The target is a putative antibiotic biosynthesis monooxygenase from Parachlamydiaceae.

Target sequence: MLTVIAKITARQDQVLATKEVLENLVASTLKEEGCRSYELYESIEEKNVFIFHEEWESKELLDRHLASKHIADFVERSHELLAKPVEIDLLKKV

Starting antibody Fv, numbered sequentially along each chain: VH: QVQLKESGPGLVAPSQSLSITCTVSGFSITPAIFNWVRQPPEKGLEWLGMIRSSGSTYYNSALKSRLSITKDNSKSQVFLKMNSLQTDDTARYYCAMFELFRGLTYWGQGTLVTVSA VL: NIMMTQSPSSLAVSAGEKVTMSCKSSQSKGKPKPGDSPLAWYQQKPGQSPKLLIYWASVRNSGVPDRFTGSGSGTDFTLTINSVQTEDLAVYYCHQDKGPNTFGGGTKLEIK

The two are predicted to dock like this:
């Protein structure tokens, strides 16, 4: 079991558009082999900040997800939507 | 931790083909994007092409008829093949790994290829 | 097709001086397209491989000193070194991952 935290910071004028793209990403990702959970959160204090909390069965299946078309499509859109690069942490439960 | 190492022929005769292998350790290459970049002696960096995580390739249009980039995920290797070498293809050839949402964060030390009779 | 134009091609400065160098992209006529990578800056010290310095036009890579500042958007980008150190002797390349010739020609910085 592999835990992933991804922090996404939208441009101030792209918050709604970013949220929509991320919600569509949830729908696509939940269909993938090895995706145990894929949850999207909005920051309470920073309205342009979103967090994914993800659980994957293995690193190989996470890697397949990262190579997917819907991730590639998101990467292409991210330059116009995001204020800074996505910040990704791979975690193991202690 | 992550290391890229290019391995090539060193010396190649004109009109022959070049094959270079980039061996990656400390990281899975499956999700990664690799670029090939060359640098002639005392000159700037010239982008040759890339291979995306999917295996899709994109090449420098001036050179694309002579280039082929492939990879083997199971061996953690990325390959550059270049045909019909001429003396102005003499350069140090680098592989570089693009880190998602960042840039070309890891570079090999490069391998010098000299094209001479 | 994107061309990256860097200026100046070389410069020499004394340690402690401020340096500014420019990178311009030929795709200037429109908004960034989906899939375009933001501008990056690379440092290549003599005898070494290039090293990522700045990505996303203005974000410093891990371990890069804060005297290095990237700025700009669209087609016009700037790398600034606020107080040049002797170890900053290098060629600086800009790069935007969009088709052939995606590296600029470089700016050679000499310390004198």
């Amino acid at each position: 079991m592999l835990t992933v935290i991804a922090k996404i910071t939208a441009r101030q004028d792209q918050v709604l558009a970013t949220k929509e793209v991320l919600e569509n990403l949830v729908a696509s990702t939940l269909k993938e082999e090895g995706c145990r959970s894929y949850e999207l959160y909005e920051s309470i204090e920073e309205k342009n900040v979103f967090i994914f909390h993800e659980e994957w069965e293995s690193k190989e299946l996470l890697d397949r997800h990262l190579a997917s078309k819907h991730i590639a499509d998101f990467v292409e859109r991210s330059h116009e939507l995001l204020a800074k690069p996505v910040e990704i942490d791979l975690l193991k439960k202690v | 931790q992550v290391q890229l190492k290019e391995s090539g022929p060193g010396l190649v005769a004109p009109s022959q083909s070049l094959s270079i292998t980039c061996t990656v350790s400390g990281f899975s290459i499956t999700p990664a994007i690799f670029n090939w970049v060359r640098q002639p002696p005392e000159k700037g960096l010239e982008w040759l092409g890339m291979i995306r995580s999917s295996g899709s390739t994109y090449y420098n249009s001036a050179l694309k008829s002579r280039l082929s980039i492939t990879k083997d995920n199971s061996k953690s290797q990325v390959f550059l093949k270049m045909n019909s070498l001429q003396t102005d293809d003499t350069a140090r050839y680098y592989c570089a790994m693009f880190e998602l949402f960042r840039g070309l964060t890891y570079w090999g030390q490069g391998t010098l290829v000299t094209v001479s009779a | 097709n994107i061309m990256m134009t860097q200026s100046p091609s070389s410069l020499a400065v004394s340690a402690g001086e401020k340096v500014t160098m420019s990178c311009k992209s030929s795709q200037s006529k429109g908004k960034p397209k989906p899939g375009d990578s933001p501008l990056a800056w690379y440092q290549q010290k003599p005898g070494q491989s290039p090293k990522l310095l700045i990505y996303w036009a203005s974000v410093r890579n891990s371990g890069v000193p804060d005297r290095f500042t990237g700025s700009g958007s669209g087609t016009d980008f700037t790398l600034t070194i606020n107080s040049v150190q002797t170890e900053d002797l290098a060629v600086y390349y800009c790069h935007q991952d969009k088709g052939p010739n995606t590296f600029g020609g470089g700016t050679k910085l000499e310390i004198k």

All structures here are computed models, and the binding outcomes drawn from them are predictions, not measurements.

The first variant combines light-chain P34N and W56Y. P34, in CDR-L1, grazes target E76, while W56, in CDR-L2, rests against target H79, K84 and P85. Predicted affinity falls sharply, and no reliable binding pose emerges. Tyrosine may cover too little of the surface that tryptophan spans, though losing the proline could also matter.

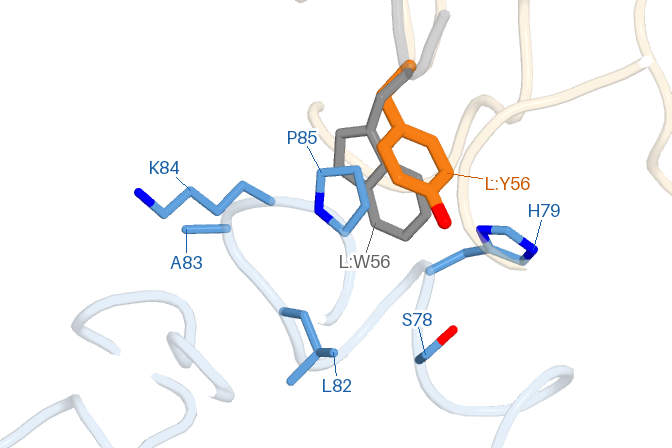
Light-chain W56Y, overlaid on the earlier pose near target H79, K84 and P85, with the old side chain gray, the new one orange and target residues blue. In every panel, a dashed line is a polar contact in that particular model; only those that persist from model to model count as bonds in the text.

Heavy-chain F101L is paired with light-chain G35V. F101, in CDR-H3, sits against a hydrophobic patch formed by target F74, V75, V86 and I88, whereas G35 has no stable contact. The pair is predicted to diminish binding greatly, leaving the placement uncertain. Leucine may fill the patch poorly, or valine may restrict a loop that needs glycine's flexibility.

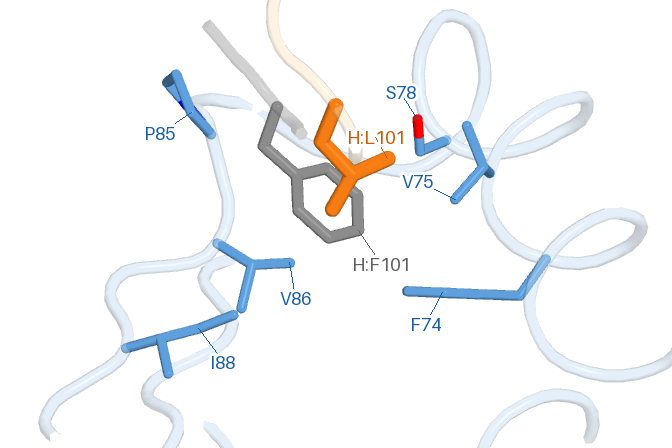
Heavy-chain F101L beside target F74, V75, V86 and I88.

Heavy-chain L100E replaces a CDR-H3 contact with target V75, and light-chain G35P accompanies it. This variant ranks far worse and has no dependable pose. A carboxylate beside valine is plausibly costly to bury, and proline could distort CDR-L1.

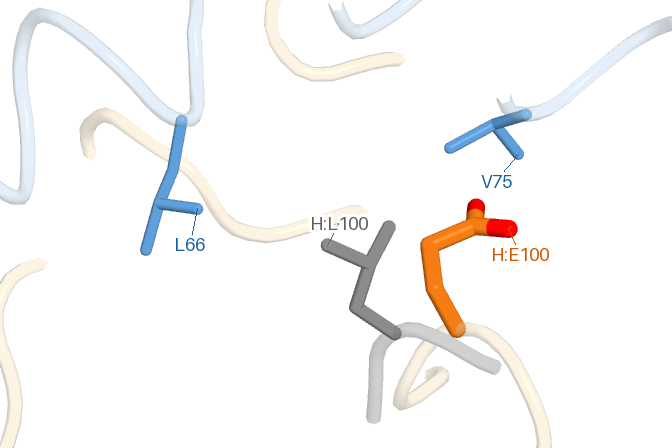
Heavy-chain L100E near target L66 and V75.

Heavy-chain F101I changes the residue on the hydrophobic patch, while light-chain D36K reverses a charge at the edge of target H79. Expected affinity drops steeply, and the complex is not reliably modelled. As with leucine, hydrophobicity alone may not replace the flat ring, although the charge reversal confounds the comparison.

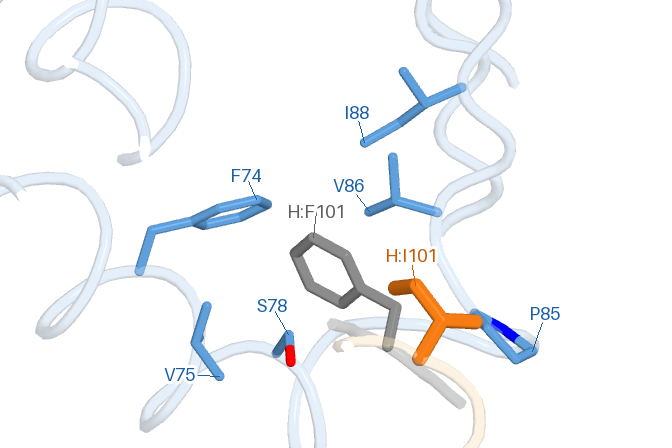
Heavy-chain F101I, overlaid on the earlier pose, with target F74, V75, V86 and I88.

Heavy-chain F101K comes with light-chain P38I, at a CDR-L1 proline lying against target H79. The modelled interface deteriorates severely, with no settled arrangement. Lysine would bring charge into a nonpolar patch, and isoleucine might crowd the histidine.

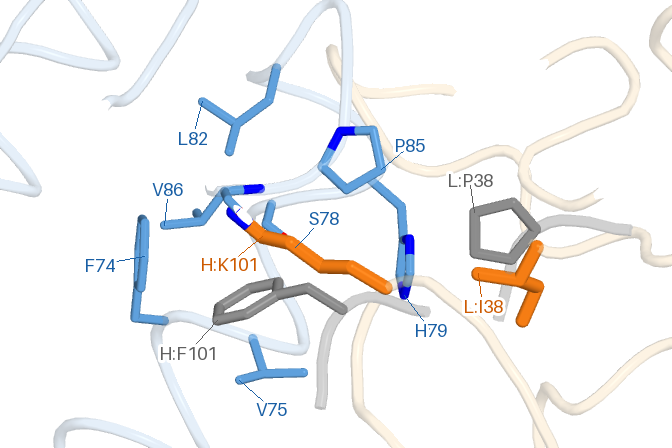
Heavy-chain F101K and light-chain P38I, overlaid on the earlier pose, with target F74, V75, H79 and V86.

Light-chain D36E and P38D alter neighbors of target H79, which D36 brushes and P38 contacts more fully. Together they are expected to reduce affinity greatly, and the pose is unresolved. The added charge at position 38 may suit this close contact poorly.

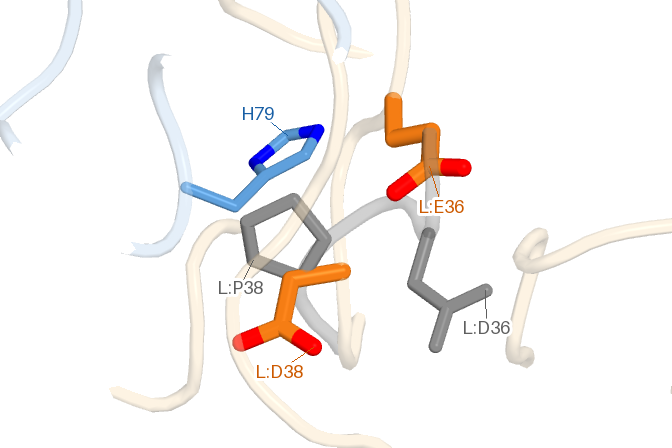
Light-chain D36E and P38D, overlaid on the earlier pose beside target H79.

Heavy-chain R52E is combined with light-chain Y55K. R52, in CDR-H2, just reaches target A72, and the framework residue Y55 leans on target P85. Predicted affinity falls, again without a trustworthy pose. Glutamate may be repelled by nearby target D73 and E76, while lysine gives up a favorable ring-on-proline contact.

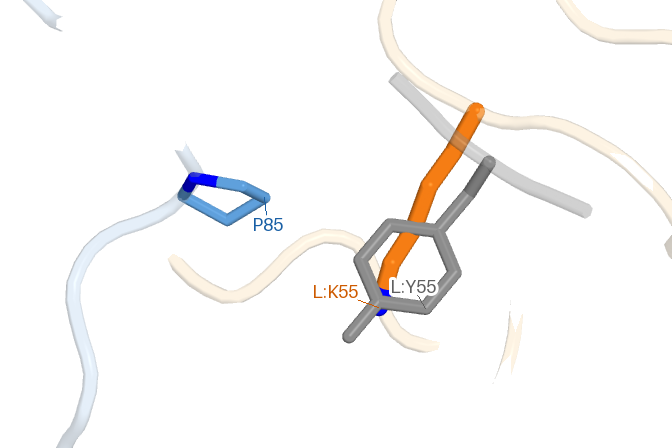
Light-chain Y55K next to target P85.

Light-chain S37N changes a residue with no lasting contact, and light-chain V59Y changes a CDR-L2 residue that skims target P85. The variant ranks better and replaces the starting design as the current lead. Y59 lies against target K84 and P85, while N37 still has no steady partner. Heavy-chain F101 also reaches target S78, and the light-chain P34 backbone hydrogen-bonds to target R11. Broader coverage of the target loop by tyrosine is the likeliest explanation, though it is not isolated.

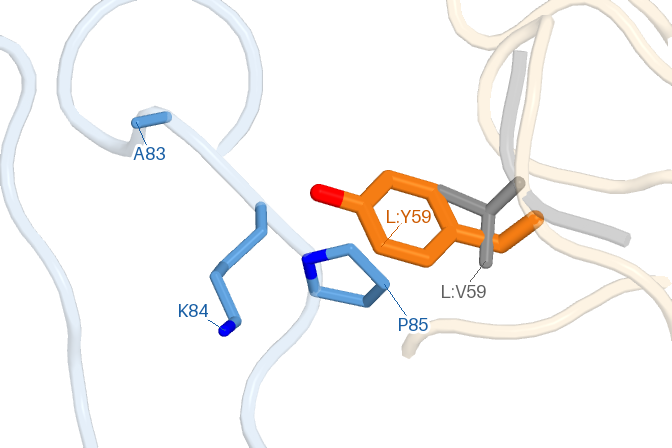
Light-chain V59Y with target A83, K84 and P85.

Heavy-chain P31I alters a CDR-H1 contact with target D63 and L66, alongside light-chain D97E, at a CDR-L3 position clear of the target. These swaps are predicted to diminish binding. I31 keeps D63 but loses L66, E97 remains unengaged, and the light-chain P34 bond to target R11 disappears. Proline's compact ring may fit this helix better than a branched side chain.

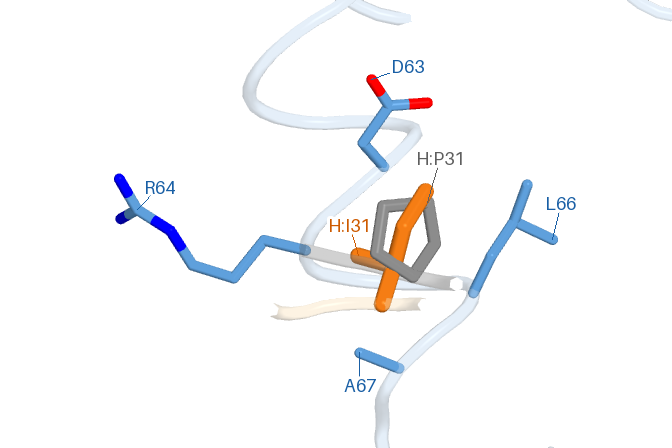
Heavy-chain P31I near target D63, R64, L66 and A67.

Heavy-chain L100T is paired with light-chain G35R. In the current lead, L100 lightly touches target L66 and V75, and the G35 backbone hydrogen-bonds to target R11. The modelled interface deteriorates. T100 bonds to the L66 backbone and R35 forms a salt bridge with target D13, but R35 also presses against the like-charged R11. The pose shifts, bringing heavy-chain F27 onto target D63 while pulling heavy-chain S53 off target A67 and F101 off S78. Repulsion and lost packing probably outweigh the new polar contacts.

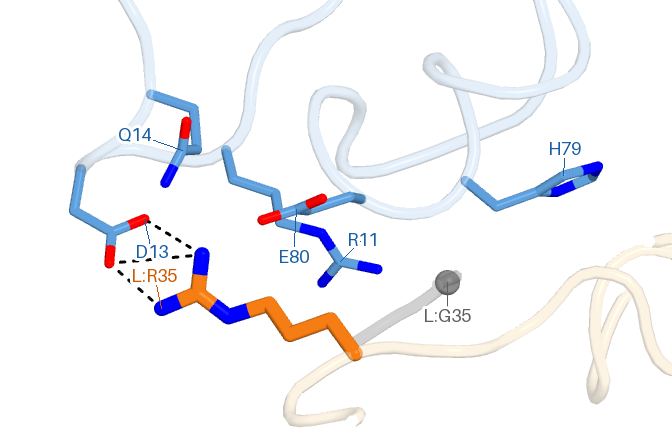
Light-chain G35R with target R11 and D13, the old binder overlaid on the new pose.

Light-chain P38A trims the residue against target H79, together with the noncontacting light-chain swap D97E. Predicted affinity rises, and both swaps enter the current lead. A38 retains its contact and light-chain N37 now hydrogen-bonds to H79, although the P34 bond to target R11 is lost. Alanine may let the loop settle around the histidine. Since E97 makes no contact and also appeared in a poorer variant, A38 is the more plausible contributor.

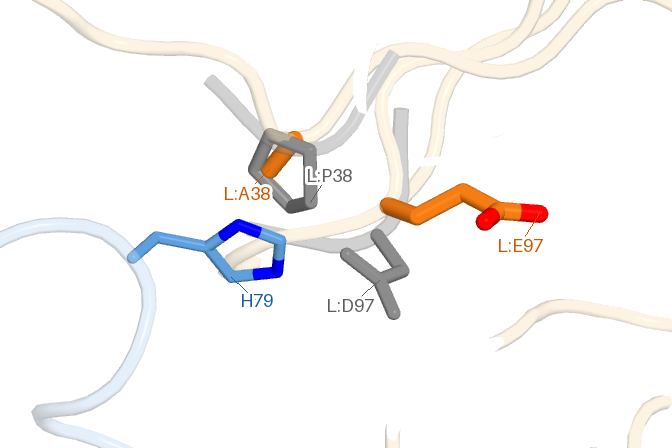
Light-chain P38A and D97E, shown with target H79.

Heavy-chain F101N replaces the ring on the hydrophobic patch, and light-chain K98Y replaces a CDR-L3 lysine bordering target E76 and E80. The result ranks far worse. N101 touches target P85 and V86 but abandons F74, V75, S78 and I88, and light-chain N37 loses its bond to H79. New contacts, including Y98 on H79 and a salt bridge from light-chain D36 to target R11, apparently cannot compensate for the uncovered patch.

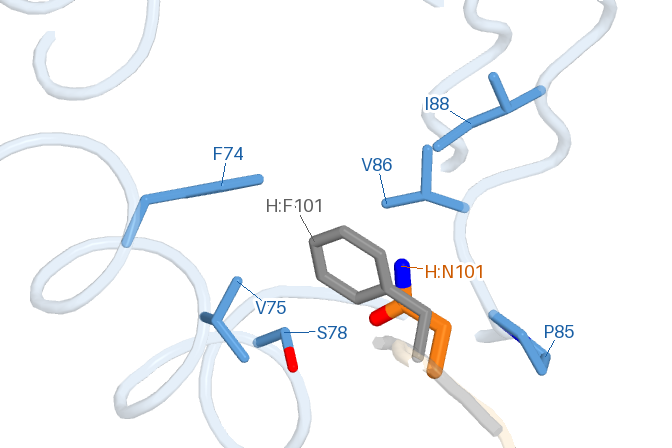
Heavy-chain F101N with target F74, V75, S78, P85, V86 and I88.

Heavy-chain P31K and light-chain A38H change the residues against target D63 and L66, and against target H79, respectively. They are expected to reduce affinity markedly, and no credible pose results. Both sites may favor compact residues, even though lysine could in principle pair with D63.

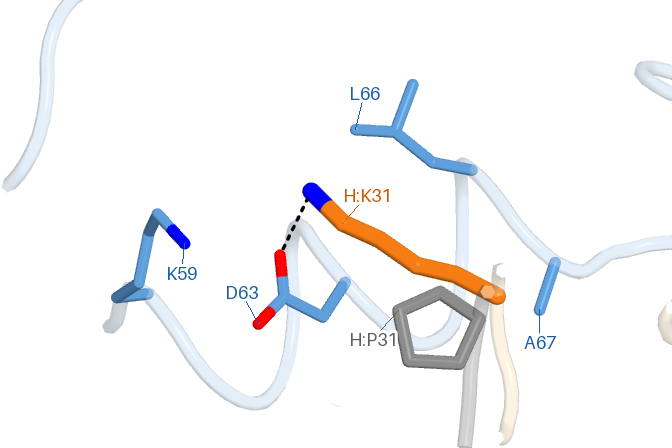
Heavy-chain P31K near target K59, D63, L66 and A67.

Heavy-chain P31V revisits that proline, together with heavy-chain R52F, where arginine grazes target E76. Predicted affinity falls a long way. V31 loses L66 and only skims D63, F52 rests on target A72, and heavy-chain F101 loses target S78. Valine seems to share isoleucine's poor fit, and phenylalanine removes a positive charge beside an acidic surface.

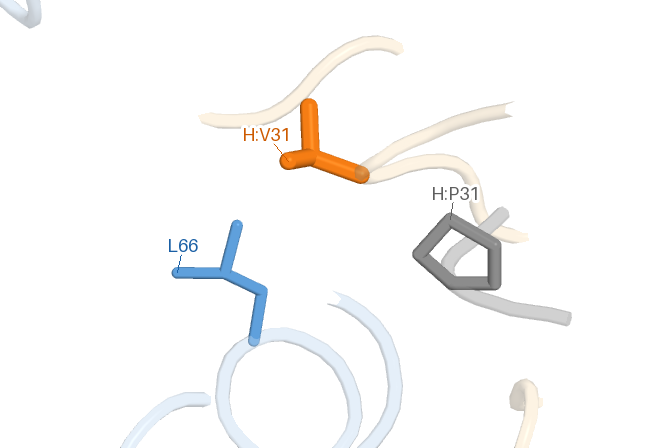
Heavy-chain P31V with target L66, the old binder overlaid on the new pose.

Heavy-chain S54D and S56K replace CDR-H2 serines that lack stable contacts. The pair is predicted to boost binding greatly and joins the current lead. D54 settles against target K69 and A72, while K56 stays unengaged. Heavy-chain R52 gains contact with A72 and a salt bridge to target D73, and S53 hydrogen-bonds to the target L66 backbone. Better seating of the whole loop probably explains the gain, which cannot be assigned to either swap alone.

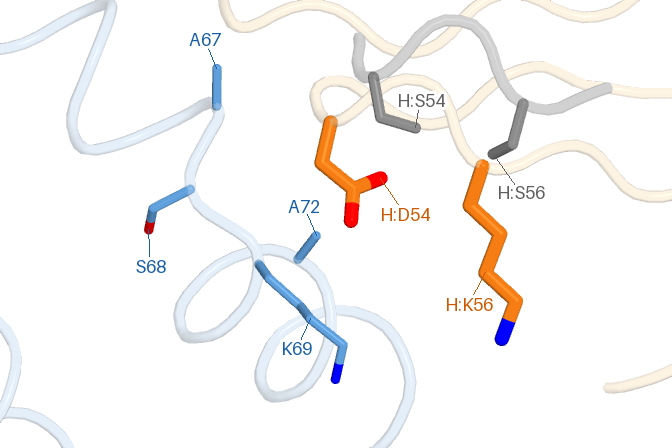
Heavy-chain S54D and S56K with target A67, S68, K69 and A72.

Heavy-chain T30F enlarges a CDR-H1 residue touching target D63, and light-chain A38L enlarges the one against target H79. This variant ranks worse. F30 extends to target R64 and A67, and both L38 and light-chain K98 contact H79, but heavy-chain S53 loses its bond to the target L66 backbone. The extra bulk may unseat CDR-H2.

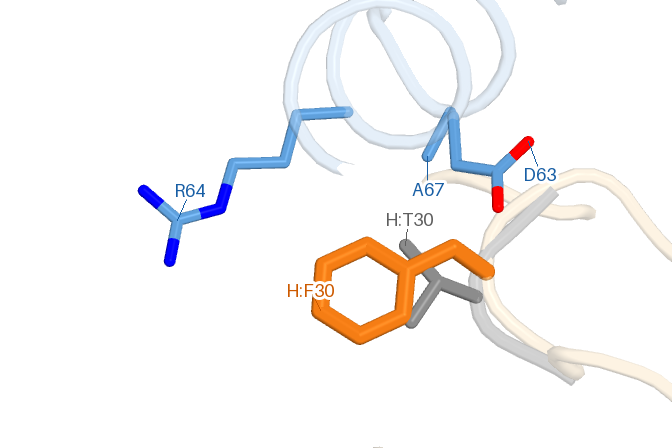
Heavy-chain T30F beside target D63, R64 and A67.

Heavy-chain I33F changes a CDR-H1 residue on the fringe of target V75, while heavy-chain D54N neutralizes the residue against target K69 and A72. Predicted affinity is essentially unchanged, so the current lead stands. F33 covers A72 and V75, N54 keeps only K69, and heavy-chain R52 gains packing against target E76. Either the charge at position 54 is dispensable or the new ring offsets its loss.

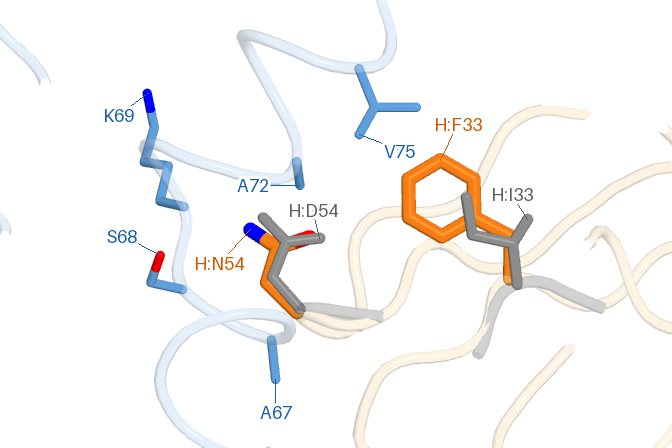
Heavy-chain D54N and I33F near target K69, A72 and V75.

The best design overall carries heavy-chain S54D and S56K with light-chain S37N, P38A, V59Y and D97E. It ranks far better than the start, and its interface is modelled with confidence.

Final sequence: VH: QVQLKESGPGLVAPSQSLSITCTVSGFSITPAIFNWVRQPPEKGLEWLGMIRSDGKTYYNSALKSRLSITKDNSKSQVFLKMNSLQTDDTARYYCAMFELFRGLTYWGQGTLVTVSA VL: NIMMTQSPSSLAVSAGEKVTMSCKSSQSKGKPKPGDNALAWYQQKPGQSPKLLIYWASYRNSGVPDRFTGSGSGTDFTLTINSVQTEDLAVYYCHQEKGPNTFGGGTKLEIK

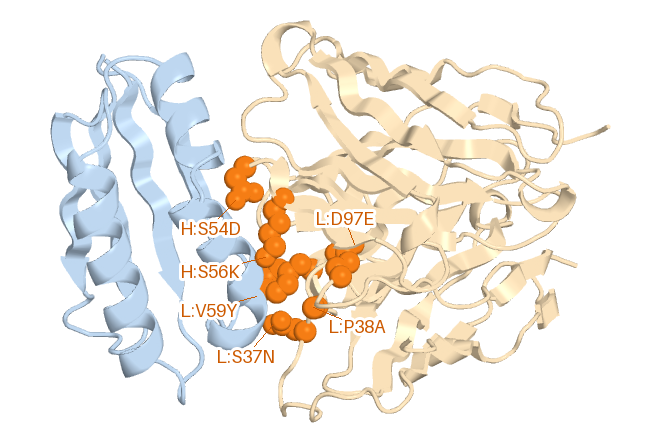
The final complex, with the target pale blue, the binder pale orange and side chains that differ from the start as orange spheres.

The predictions favor a hydrophobic center formed by heavy-chain L100 on target V75 and F101 on target F74, V75, V86 and I88. Beside it, they favor aromatic light-chain Y55, W56 and Y59 around target P85. Compact residues suit heavy-chain position 31, where proline meets target D63 and L66, and light-chain position 38, where alanine meets target H79.

Polar contacts complete the modelled interface. Heavy-chain R52 forms salt bridges with target D73 and E76, Y58 hydrogen-bonds to E76, S53 bonds to the L66 backbone, and aspartate or possibly asparagine at position 54 lies against K69. Light-chain K33 pairs with target E80, the G35 backbone bonds to R11, and N37 bonds to R11, H79 and the A83 backbone.

Although every swap was tested in a pair, the predictions argue against replacing heavy-chain F101, P31 or R52 or light-chain G35, putting polar residues at heavy-chain position 100, adding bulk at light-chain position 38, or placing positive charge against target R11.